# Reading a Binder Interface on a LytTR-Family Regulator, Step by Step

The surface covered by the binder is a patch of β-strands and the loops between them on a LytTR family transcriptional regulator from *Runella*. The sequence used may be just one domain of the protein.

Target sequence: MNTQPLLTSFPASSGTHSNNSIIIPNGTRQIVIPMSQLVCMEGSGNYAYIYTSDGRRYLVSKTLKSYADILDKTVFLRVHKSWIINLAFLQDYCEDDRSLRLQGGREIAISRRRIREVCPVLRRVA

Three features of this target patch matter. Arg56, Arg57 and Lys62 carry positive charge. Tyr47, Tyr49, Leu59 and Val60 offer aromatic and greasy surface. Ser44, Asn46 and Ser61 can form hydrogen bonds.

The binder is a 68-residue minibinder with a short strand followed by two helices.

Starting binder sequence: PEEEEEASFEMIGMSIEEFRRGMERFRRVLLRRLRGEDRERAERELRRDFPRIEREFLEERRRREAAQ

Predicted starting complex, target first:
Amino acid sequence: MNTQPLLTSFPASSGTHSNNSIIIPNGTRQIVIPMSQLVCMEGSGNYAYIYTSDGRRYLVSKTLKSYADILDKTVFLRVHKSWIINLAFLQDYCEDDRSLRLQGGREIAISRRRIREVCPVLRRVA
Amino acid sequence: PEEEEEASFEMIGMSIEEFRRGMERFRRVLLRRLRGEDRERAERELRRDFPRIEREFLEERRRREAAQ
Repeated sequence: MNTQPLLTSFPASSGTHSNNSIIIPNGTRQIVIPMSQLVCMEGSGNYAYIYTSDGRRYLVSKTLKSYADILDKTVFLRVHKSWIINLAFLQDYCEDDRSLRLQGGREIAISRRRIREVCPVLRRVA
Repeated sequence: PEEEEEASFEMIGMSIEEFRRGMERFRRVLLRRLRGEDRERAERELRRDFPRIEREFLEERRRREAAQ
């Protein structure tokens, strides 16, 4: 165990998310979200939601883009200007409807602009 | 001072008082980073969304209590 004190937070760079968790501040505490539990993220302009597999929802004061820049792109895919999904939770997709469904029943639209880069990835995973 | 300030808020397992304090802290942190029209837009977004988020919190509490 490293006994030296460290800074209270990691930068938003690759070092913060190089392991299997996202760490977000919550008052004087930190919330640790394992990547394996992160189902999807939803952008809402200046803030975002994180949805986890245990049914919890978190509001975070960062944009979806800031997370898209640091998340592992082999695991997470941005499918819409407002949505990033974890590919491990993909249940099915319909290319004609430009939509996908995640485990738990959430249905998410795929951006028209992104369909050509998104659907080949969904096809390989499915 | 290169660190970006961030707040987060979990919606499960807290009292109404804790929930409201958390929402107010989240609002303060978010708005402090924004200026001008961006701040005004974010303020409108929060005013629109926070009542719905609070209703969802209260409904979940009722559901949990009724299941006992």

At the start, the binder's strand region (residues 7 to 11) paired backbone to backbone with the target, while its helices lay over Tyr47, Leu59 and Ser61. Structures and outcomes alike are computed: every effect below comes from a model's judgment of the interface, and no experiment has confirmed any of them. Each step was built on the best design so far.

## Step 1: E5A + F26M + E45R

Three binder residues changed. Glu5, in the loop before the strand, only grazed the target's Ser61. Phe26, on helix 1, packed against Tyr47, Leu59, Val60 and Ser61. Glu45, on helix 2, skimmed the stretch from Ser44 to Tyr47.

If I had to sum up E5A + F26M + E45R in a word, it'd be worse, as predicted. Met26 kept Leu59, Val60 and Ser61 but lost Tyr47, perhaps because it lacks an aromatic ring. Arg45 gained a hydrogen bond to Asn46, while Arg33 lost its bond to Ser61. The best design so far was still the start.

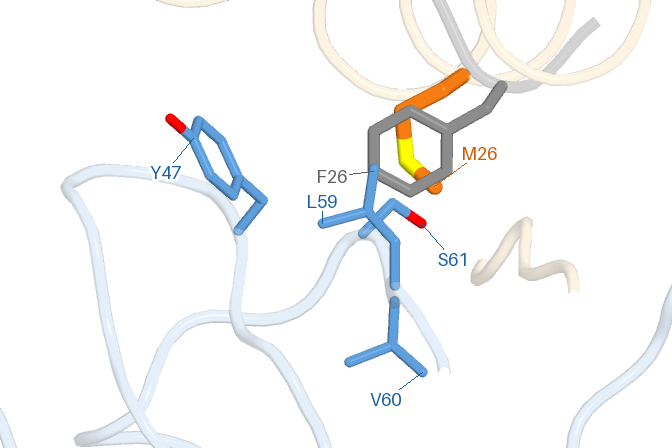
Close-up of F26M, with the old side chain in gray, the new one in orange and the target's Tyr47, Leu59, Val60 and Ser61 in blue. These views use one predicted model apiece and draw its polar contacts as dashes; the description keeps to bonds found in a majority of the models.

## Step 2: E10D + F26I + R33P + E45Y

Binder Glu10, on the strand, formed a salt bridge with the target's Arg56 and packed on Tyr58. Phe26 filled the greasy patch, Arg33 on helix 1 hydrogen-bonded to the backbone of Ser61, and Glu45 made only light contact.

E10D + F26I + R33P + E45Y was predicted to weaken binding greatly. The model could not place the binder with confidence, so no new contacts can be read. Pro33 is a plausible contributor, since proline fits poorly within a helix, but the four mutations were not separated.

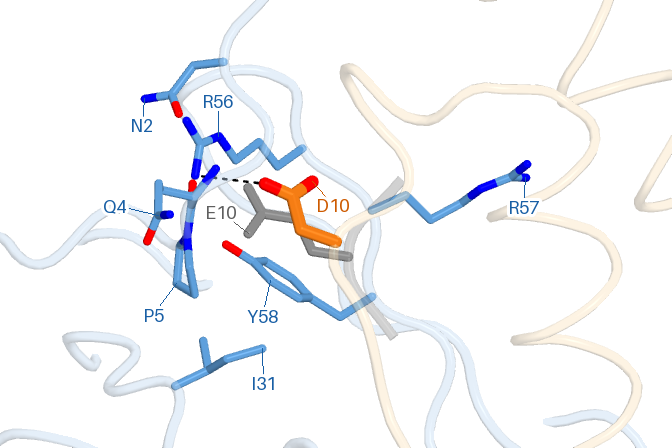
Close-up of E10D, with the target's Arg56, Arg57 and Tyr58 among the residues drawn.

## Step 3: E6Q + R33Y + R52W

Glu6, in the loop before the binder's strand, bridged to the target's Lys62, packed on Pro25 and hydrogen-bonded to Tyr67. Arg33 held the backbone of Ser61. Arg52, on helix 2, sat near Arg57, positive beside positive.

Swap in E6Q + R33Y + R52W and the binder ends up, by prediction, a much weaker binder. Its placement was again uncertain. Gln6 has no charge to offer Lys62, which may be part of the cost.

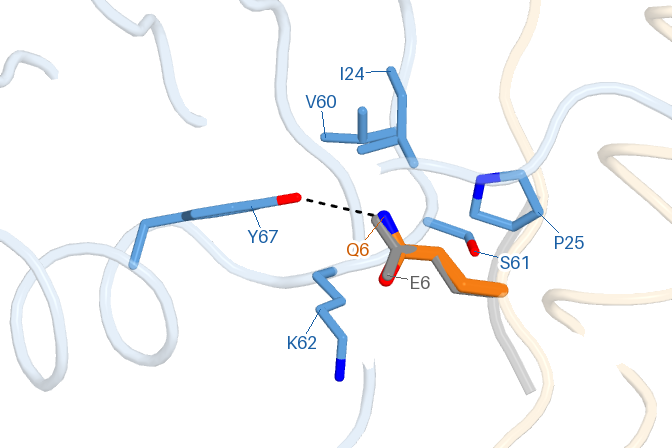
Close-up of E6Q, with the target's Pro25, Ser61, Lys62 and Tyr67 among the residues drawn.

## Step 4: E4I + F26W + R33T

Glu4, near the start of the binder, made slight contact with the target's Lys62. Phe26 and Arg33 played the same parts as before, on the greasy patch and at Ser61.

In a word, the prediction for E4I + F26W + R33T was worse, and by a wide margin. No reliable docked arrangement emerged. Trp26 is bulkier than phenylalanine and Thr33 much shorter than arginine, so either may have fitted poorly.

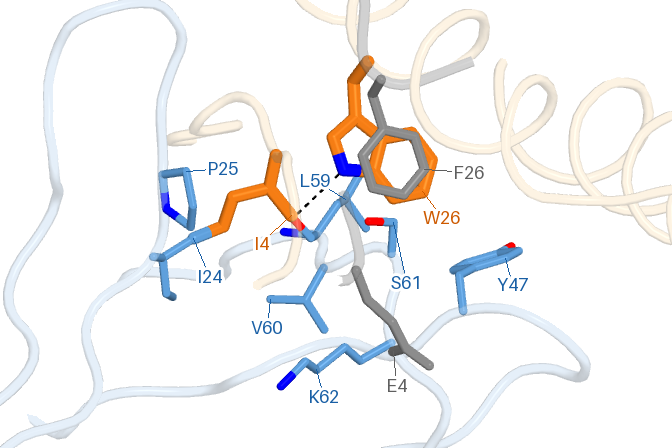
Close-up of F26W and E4I, with the target's Tyr47, Leu59, Val60 and Lys62 among the residues drawn.

## Step 5: E6V + E10F + A42H

Glu6 and Glu10 were the binder's partners for the target's Lys62 and Arg56. Ala42, on helix 2, packed on Asn46.

E6V + E10F + A42H was predicted to weaken binding severely, and the model did not settle on a position for the binder. Val6 and Phe10 both removed negative charge facing positive target residues, a likely but unisolated reason.

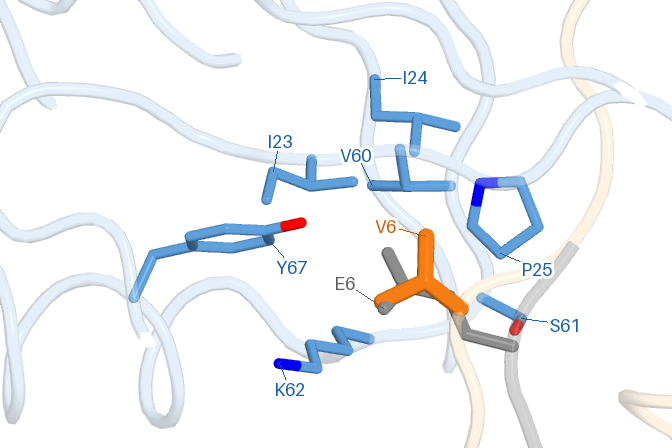
Close-up of E6V, with the target's Pro25, Ser61, Lys62 and Tyr67 among the residues drawn.

## Step 6: E6Q + E10Q + R33Y + L34E

Glu6, Glu10 and Arg33 had the roles already described. Leu34, in the loop between the binder's helices, packed on the target's Asn46.

Swap in E6Q + E10Q + R33Y + L34E and the binder ends up a weaker binder, according to the model. This time the contacts were readable. Gln6 still packed on Pro25 and Lys62, and Gln10 on Tyr58, but both salt bridges were gone, as expected when glutamate loses its charge. Tyr33 had no steady contact, and Glu34 only brushed Asn46.

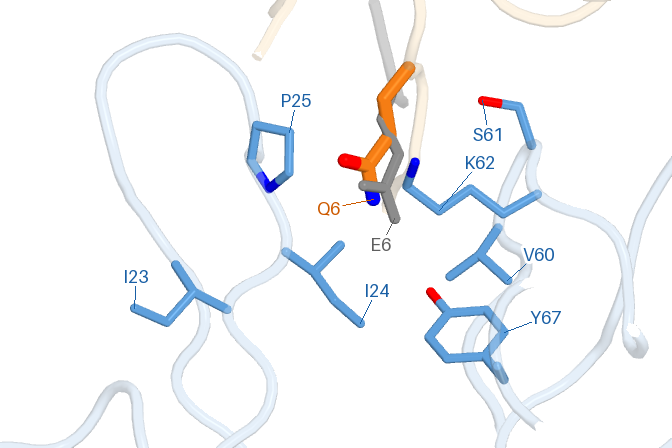
Close-up of E6Q, with the target's Ile24, Pro25, Ser61 and Lys62 among the residues drawn.

## Step 7: S8G + I12D + A42E

Ser8, on the binder's strand, packed on the target's Ile24 and bonded to Pro25 through both backbone and side chain. Ile12, just past the strand, packed on Arg56. Ala42 packed on Asn46.

If one word had to cover S8G + I12D + A42E, it'd be better, by a large predicted margin. Gly8 kept the backbone pairing with Pro25. Asp12 formed a salt bridge with Arg57, and Glu42 added a hydrogen bond to Asn46. Placing opposite charge at Arg57 probably helped, though the three shares are unknown. All three mutations carried forward in the new best design so far.

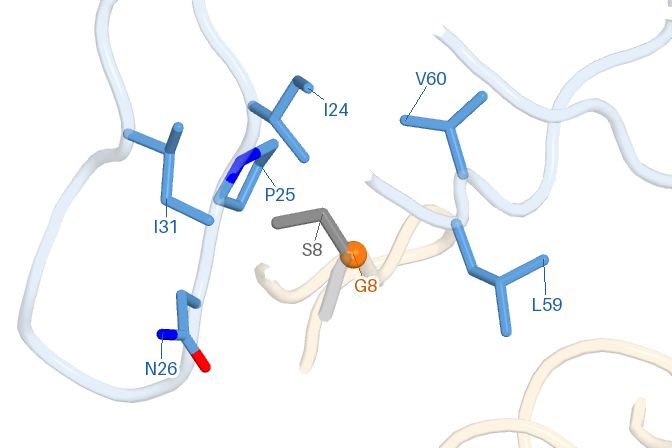
Close-up of S8G, with the target's Ile24, Pro25 and Asn26 among the residues drawn.

## Step 8: E6N + M11E + E56D

Glu6 now packed on the target's Pro25 and Lys62. Met11, at the end of the binder's strand, packed on Tyr49, Arg57 and Leu59 and paired by backbone with Arg57. Glu56, on helix 2, hydrogen-bonded to Tyr49.

E6N + M11E + E56D was predicted to weaken binding greatly, with the binder sitting in a different pose. Asn6 grazed Asn46, Glu11 lost steady contact, and Asp56 skimmed Pro25 to Gly27. A charged Glu11 would suit the greasy side of this site poorly, which may have contributed.

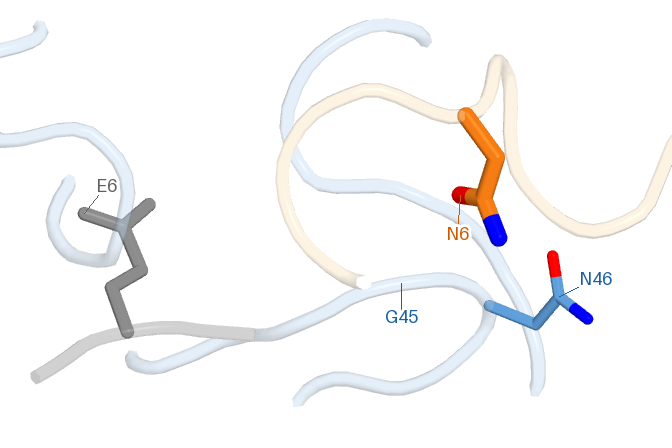
Close-up of E6N, with the old binder laid onto the new pose and the target's Gly45 and Asn46 drawn.

## Step 9: G8S + M11E + D12Q + D49Y

Gly8 paired with the target's Pro25, Met11 packed around Tyr49 and Leu59, and Asp12 bridged to Arg57. Asp49, on helix 2, packed on and hydrogen-bonded to Tyr47.

Swap in G8S + M11E + D12Q + D49Y and the binder ends up a far weaker binder in the model's estimate. There was no trustworthy pose to inspect. Gln12 lacks the charge that had faced Arg57, one possible reason among four mutations.

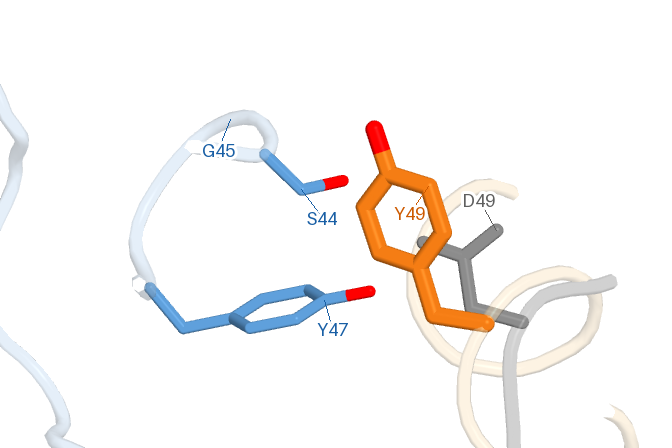
Close-up of D49Y, with the variant laid onto the earlier design's pose and the target's Ser44, Gly45 and Tyr47 drawn.

## Step 10: E5A + S15T + F26M

Glu5 lightly touched the target's Ser61, Ser15 in the loop before helix 1 had no steady contact, and Phe26 packed on the greasy patch.

In a word, E5A + S15T + F26M came out neutral, as predicted. Met26 again kept Leu59, Val60 and Ser61 without Tyr47. Since methionine is also large and greasy, it may have replaced most of what phenylalanine supplied. The best design so far did not change.

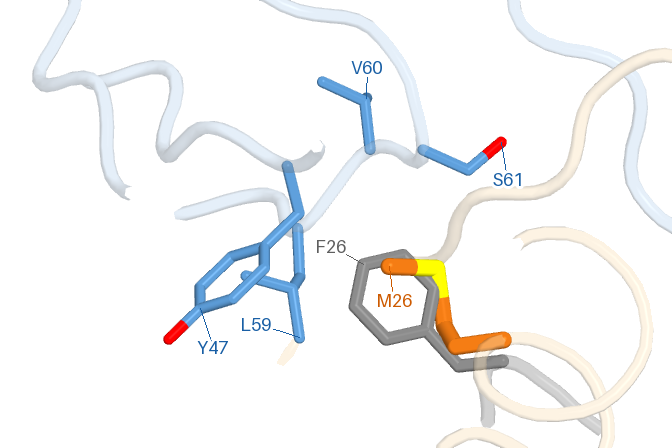
Close-up of F26M, with the target's Tyr47, Leu59, Val60 and Ser61 drawn.

## Step 11: G8V + E10D + D12I

These three binder positions faced the target's Pro25, Arg56 with Tyr58, and Arg57, in that order.

G8V + E10D + D12I was predicted to weaken binding by a large margin. Val8 paired with and packed on Leu59 instead of Pro25. Asp10 kept the salt bridge to Arg56 but not the packing on Tyr58. Ile12, unable to form a salt bridge, lost steady contact. Nearby, Glu6 and Ala7 lost contacts too, so the damage spread beyond any one side chain.

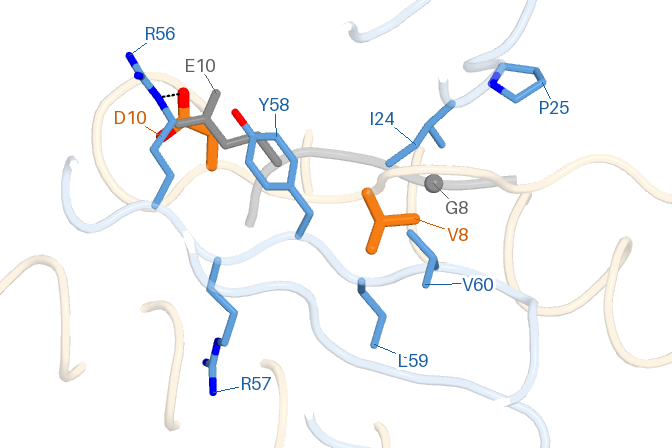
Close-up of E10D and G8V, with the target's Pro25, Arg56, Tyr58 and Leu59 among the residues drawn.

## Step 12: D12E + V29F + E42M

Asp12 bridged to the target's Arg57. Val29, on helix 1, brushed Ser61. Glu42 packed on and hydrogen-bonded to Asn46.

Swap in D12E + V29F + E42M and the binder ends up, in the prediction, much weaker. Glu12 packed on Arg56 without the Arg57 salt bridge, so negative charge alone did not preserve that contact. Phe29 and Met42 had no steady contacts, and neighboring Leu30 lost its packing. The larger Phe29 may have disturbed helix 1, but this was not tested alone.

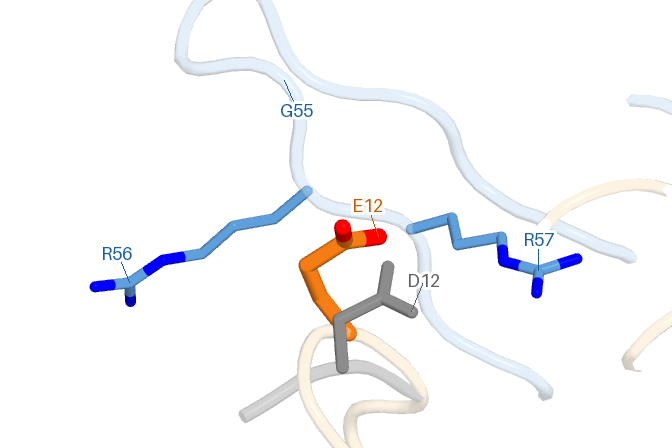
Close-up of D12E, with the target's Gly55, Arg56 and Arg57 drawn.

## Step 13: E10D + M11Y + R28E + E37G

Glu10 and Met11 held the binder's strand end against the target's Arg56, Tyr58, Tyr49 and Leu59. Arg28 and Glu37, on helices 1 and 2, had no steady target contact.

The one-word forecast for E10D + M11Y + R28E + E37G was worse, and strongly so. The binder's placement was unreliable, so the contacts cannot explain the result. Gly37 may have loosened helix 2, as glycine is flexible.

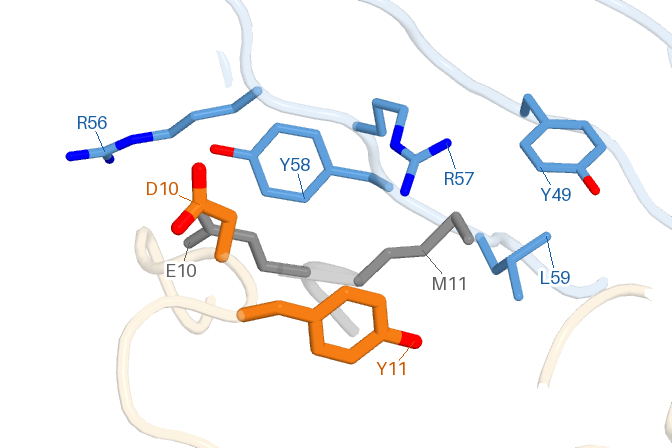
Close-up of M11Y and E10D, with the variant laid onto the earlier design's pose and the target's Tyr49, Arg56, Tyr58 and Leu59 among the residues drawn.

## Step 14: E6F + G8L + L30Y + E42Y

Glu6 packed on the target's Pro25 and Lys62, Gly8 paired with Pro25, Leu30 on helix 1 packed on Asn46, Tyr47 and Ser61, and Glu42 held Asn46.

E6F + G8L + L30Y + E42Y was predicted to weaken binding heavily, and the pose shifted. Phe6 kept only Pro25, Leu8 packed on Val60, Tyr30 kept only Ser61, and Tyr42 lost steady contact. The Asp12 salt bridge also disappeared. Four larger side chains probably crowded the original fit.

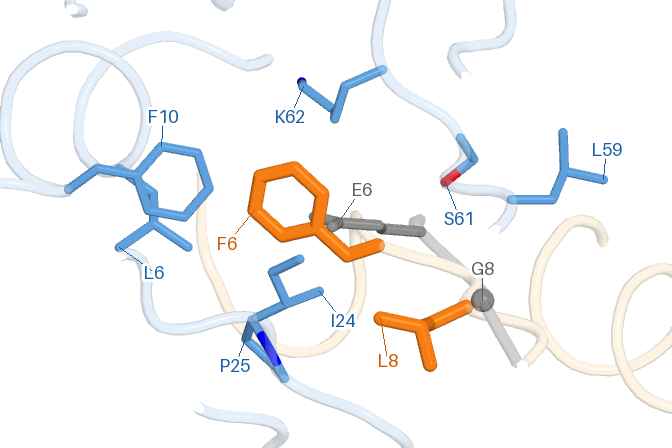
Close-up of E6F and G8L, with the target's Pro25, Leu59, Ser61 and Lys62 among the residues drawn.

## Step 15: L34F + E45R + D49E + E56S

Leu34 brushed the target's Asn46, and Glu45 had no steady contact. Asp49 packed on and hydrogen-bonded to Tyr47, while Glu56 hydrogen-bonded to Tyr49.

Swap in L34F + E45R + D49E + E56S and the binder ends up a stronger binder, the model predicted. Phe34 packed on Asn46, Arg45 hydrogen-bonded to Ser44, Glu49 reached both Ser44 and Tyr47, and Ser56 bonded to Arg57. The longer side chains at 45 and 49 may have helped helix 2 reach more polar partners. All four mutations joined the best design so far.

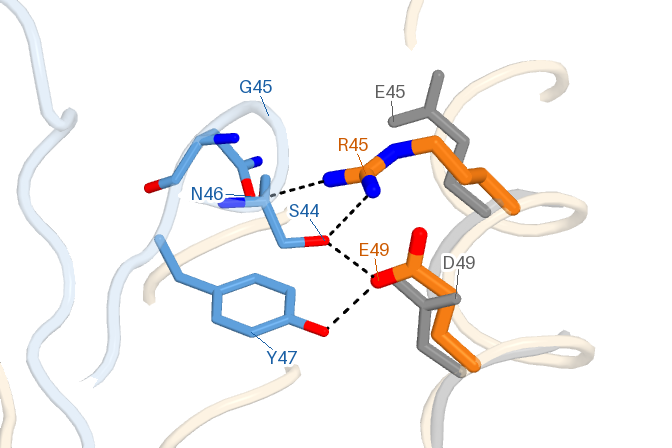
Close-up of D49E and E45R, with the target's Ser44, Gly45, Asn46 and Tyr47 drawn.

## Step 16: E6Q + F26A + E60L

Glu6 bridged to the target's Lys62, Phe26 filled the greasy patch, and Glu60, late in helix 2, lightly touched Arg57.

E6Q + F26A + E60L was predicted to weaken binding greatly. Gln6 still packed on Pro25 and Lys62, without the salt bridge. Ala26 merely touched Leu59 and Ser61, as its small side chain would suggest, and Leu60 still only grazed Arg57.

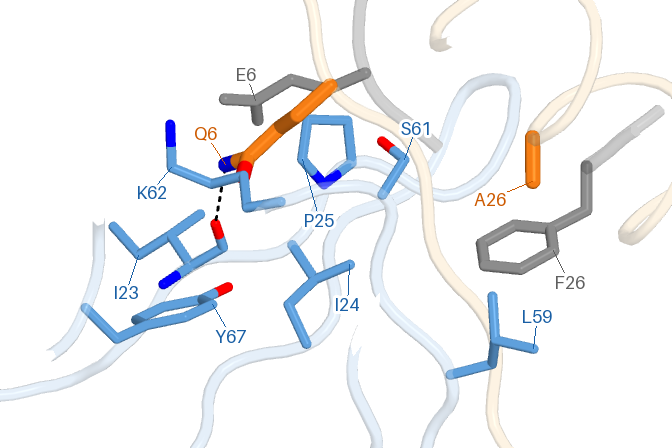
Close-up of E6Q and F26A, with the target's Pro25, Leu59, Ser61 and Lys62 among the residues drawn.

## Step 17: L30I + R33V + F34L + L46A

Leu30 packed on the target's Asn46, Tyr47 and Ser61. Arg33 packed on Ser61 and hydrogen-bonded to its backbone and side chain. Phe34 packed on Asn46, and Leu46, on helix 2, packed on Tyr47.

The word for L30I + R33V + F34L + L46A was worse, by a large predicted margin. The pose shifted, Ile30 and Leu34 made only light contact, and Val33 and Ala46 made none that was steady. Valine cannot replace arginine's side-chain hydrogen bonds, and alanine offers little surface to Tyr47.

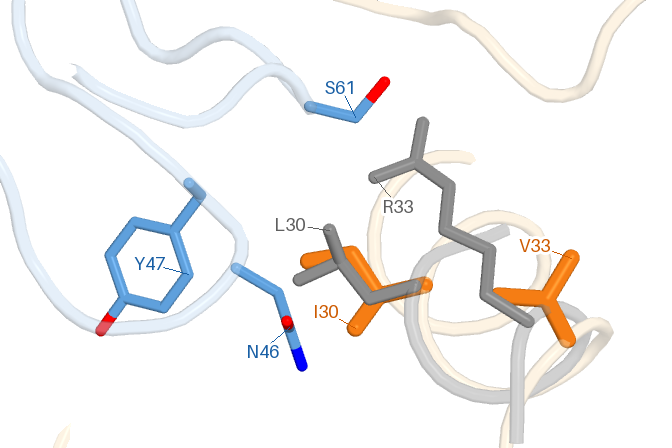
Close-up of L30I and R33V, with the target's Asn46, Tyr47 and Ser61 drawn.

## Step 18: D12L + R33H + R45Q

Asp12 bridged to the target's Arg57, Arg33 held Ser61, and Arg45 hydrogen-bonded to Ser44.

D12L + R33H + R45Q was predicted to weaken binding severely, with no dependable pose. Leu12 gave up the negative charge facing Arg57, a probable part of the loss. The best design so far remained the one from step 15, and it finished as the best overall, with a large predicted gain over the start.

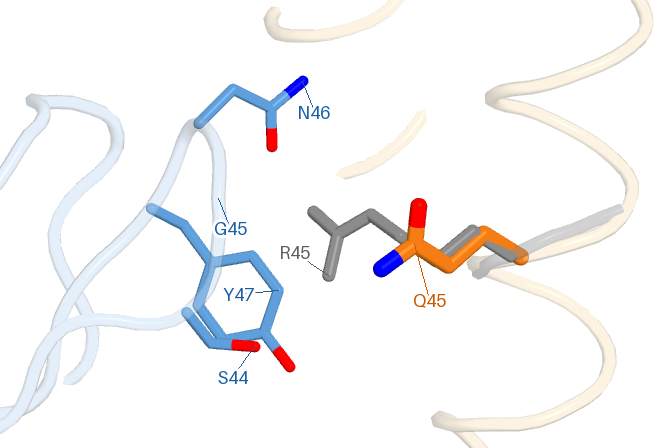
Close-up of R45Q, with the variant laid onto the earlier design's pose and the target's Ser44, Gly45, Asn46 and Tyr47 drawn.

Final binder sequence: PEEEEEAGFEMDGMSIEEFRRGMERFRRVLLRRFRGEDREREERRLRREFPRIERSFLEERRRREAAQ

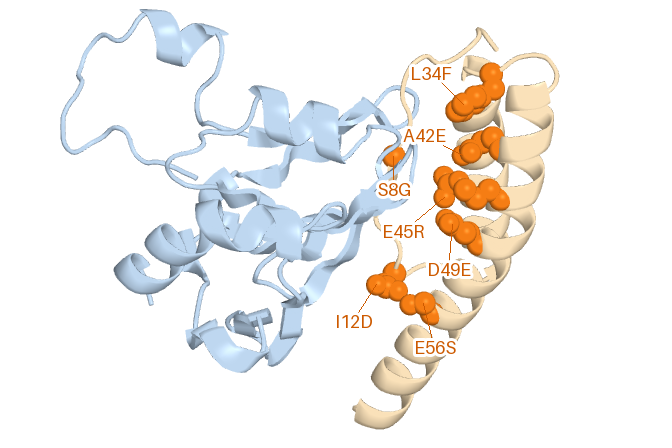
The whole final complex, with the target in pale blue, the binder in pale orange and the side chains that differ from the start as orange spheres.

## What this target wants from a binder

The predictions favor a binder strand that pairs with the target's backbone and carries negative charge toward its positive residues. Glu6 faces Lys62, Glu10 faces Arg56, and Asp12 faces Arg57. Every replacement tried at these positions after they were in place came in a losing step. Charge is not the whole story: Asp10 kept its salt bridge in one losing step, and Glu12 lost the one to Arg57. Small Gly8 and greasy Met11 complete this edge; larger residues at 8, and glutamate or tyrosine at 11, appeared only in losing steps.

On the helices, the predictions favor greasy side chains at 26, 30 and 46 over Tyr47 and Leu59. Phe26 looks good, and Met26 was tolerated in one of its two steps. Arg33 suits Ser61, and none of its replacements appeared in a winning step. Glu42, Arg45 and Glu49 supply polar contacts to Asn46, Ser44 and Tyr47, while Phe34 packs on Asn46.

What to avoid, then, is uncharged side chains opposite the target's positive residues, bulk at position 8, and side chains too small to cover the greasy patch. Because mutations always came in groups, these are patterns to test, not proven effects of single residues.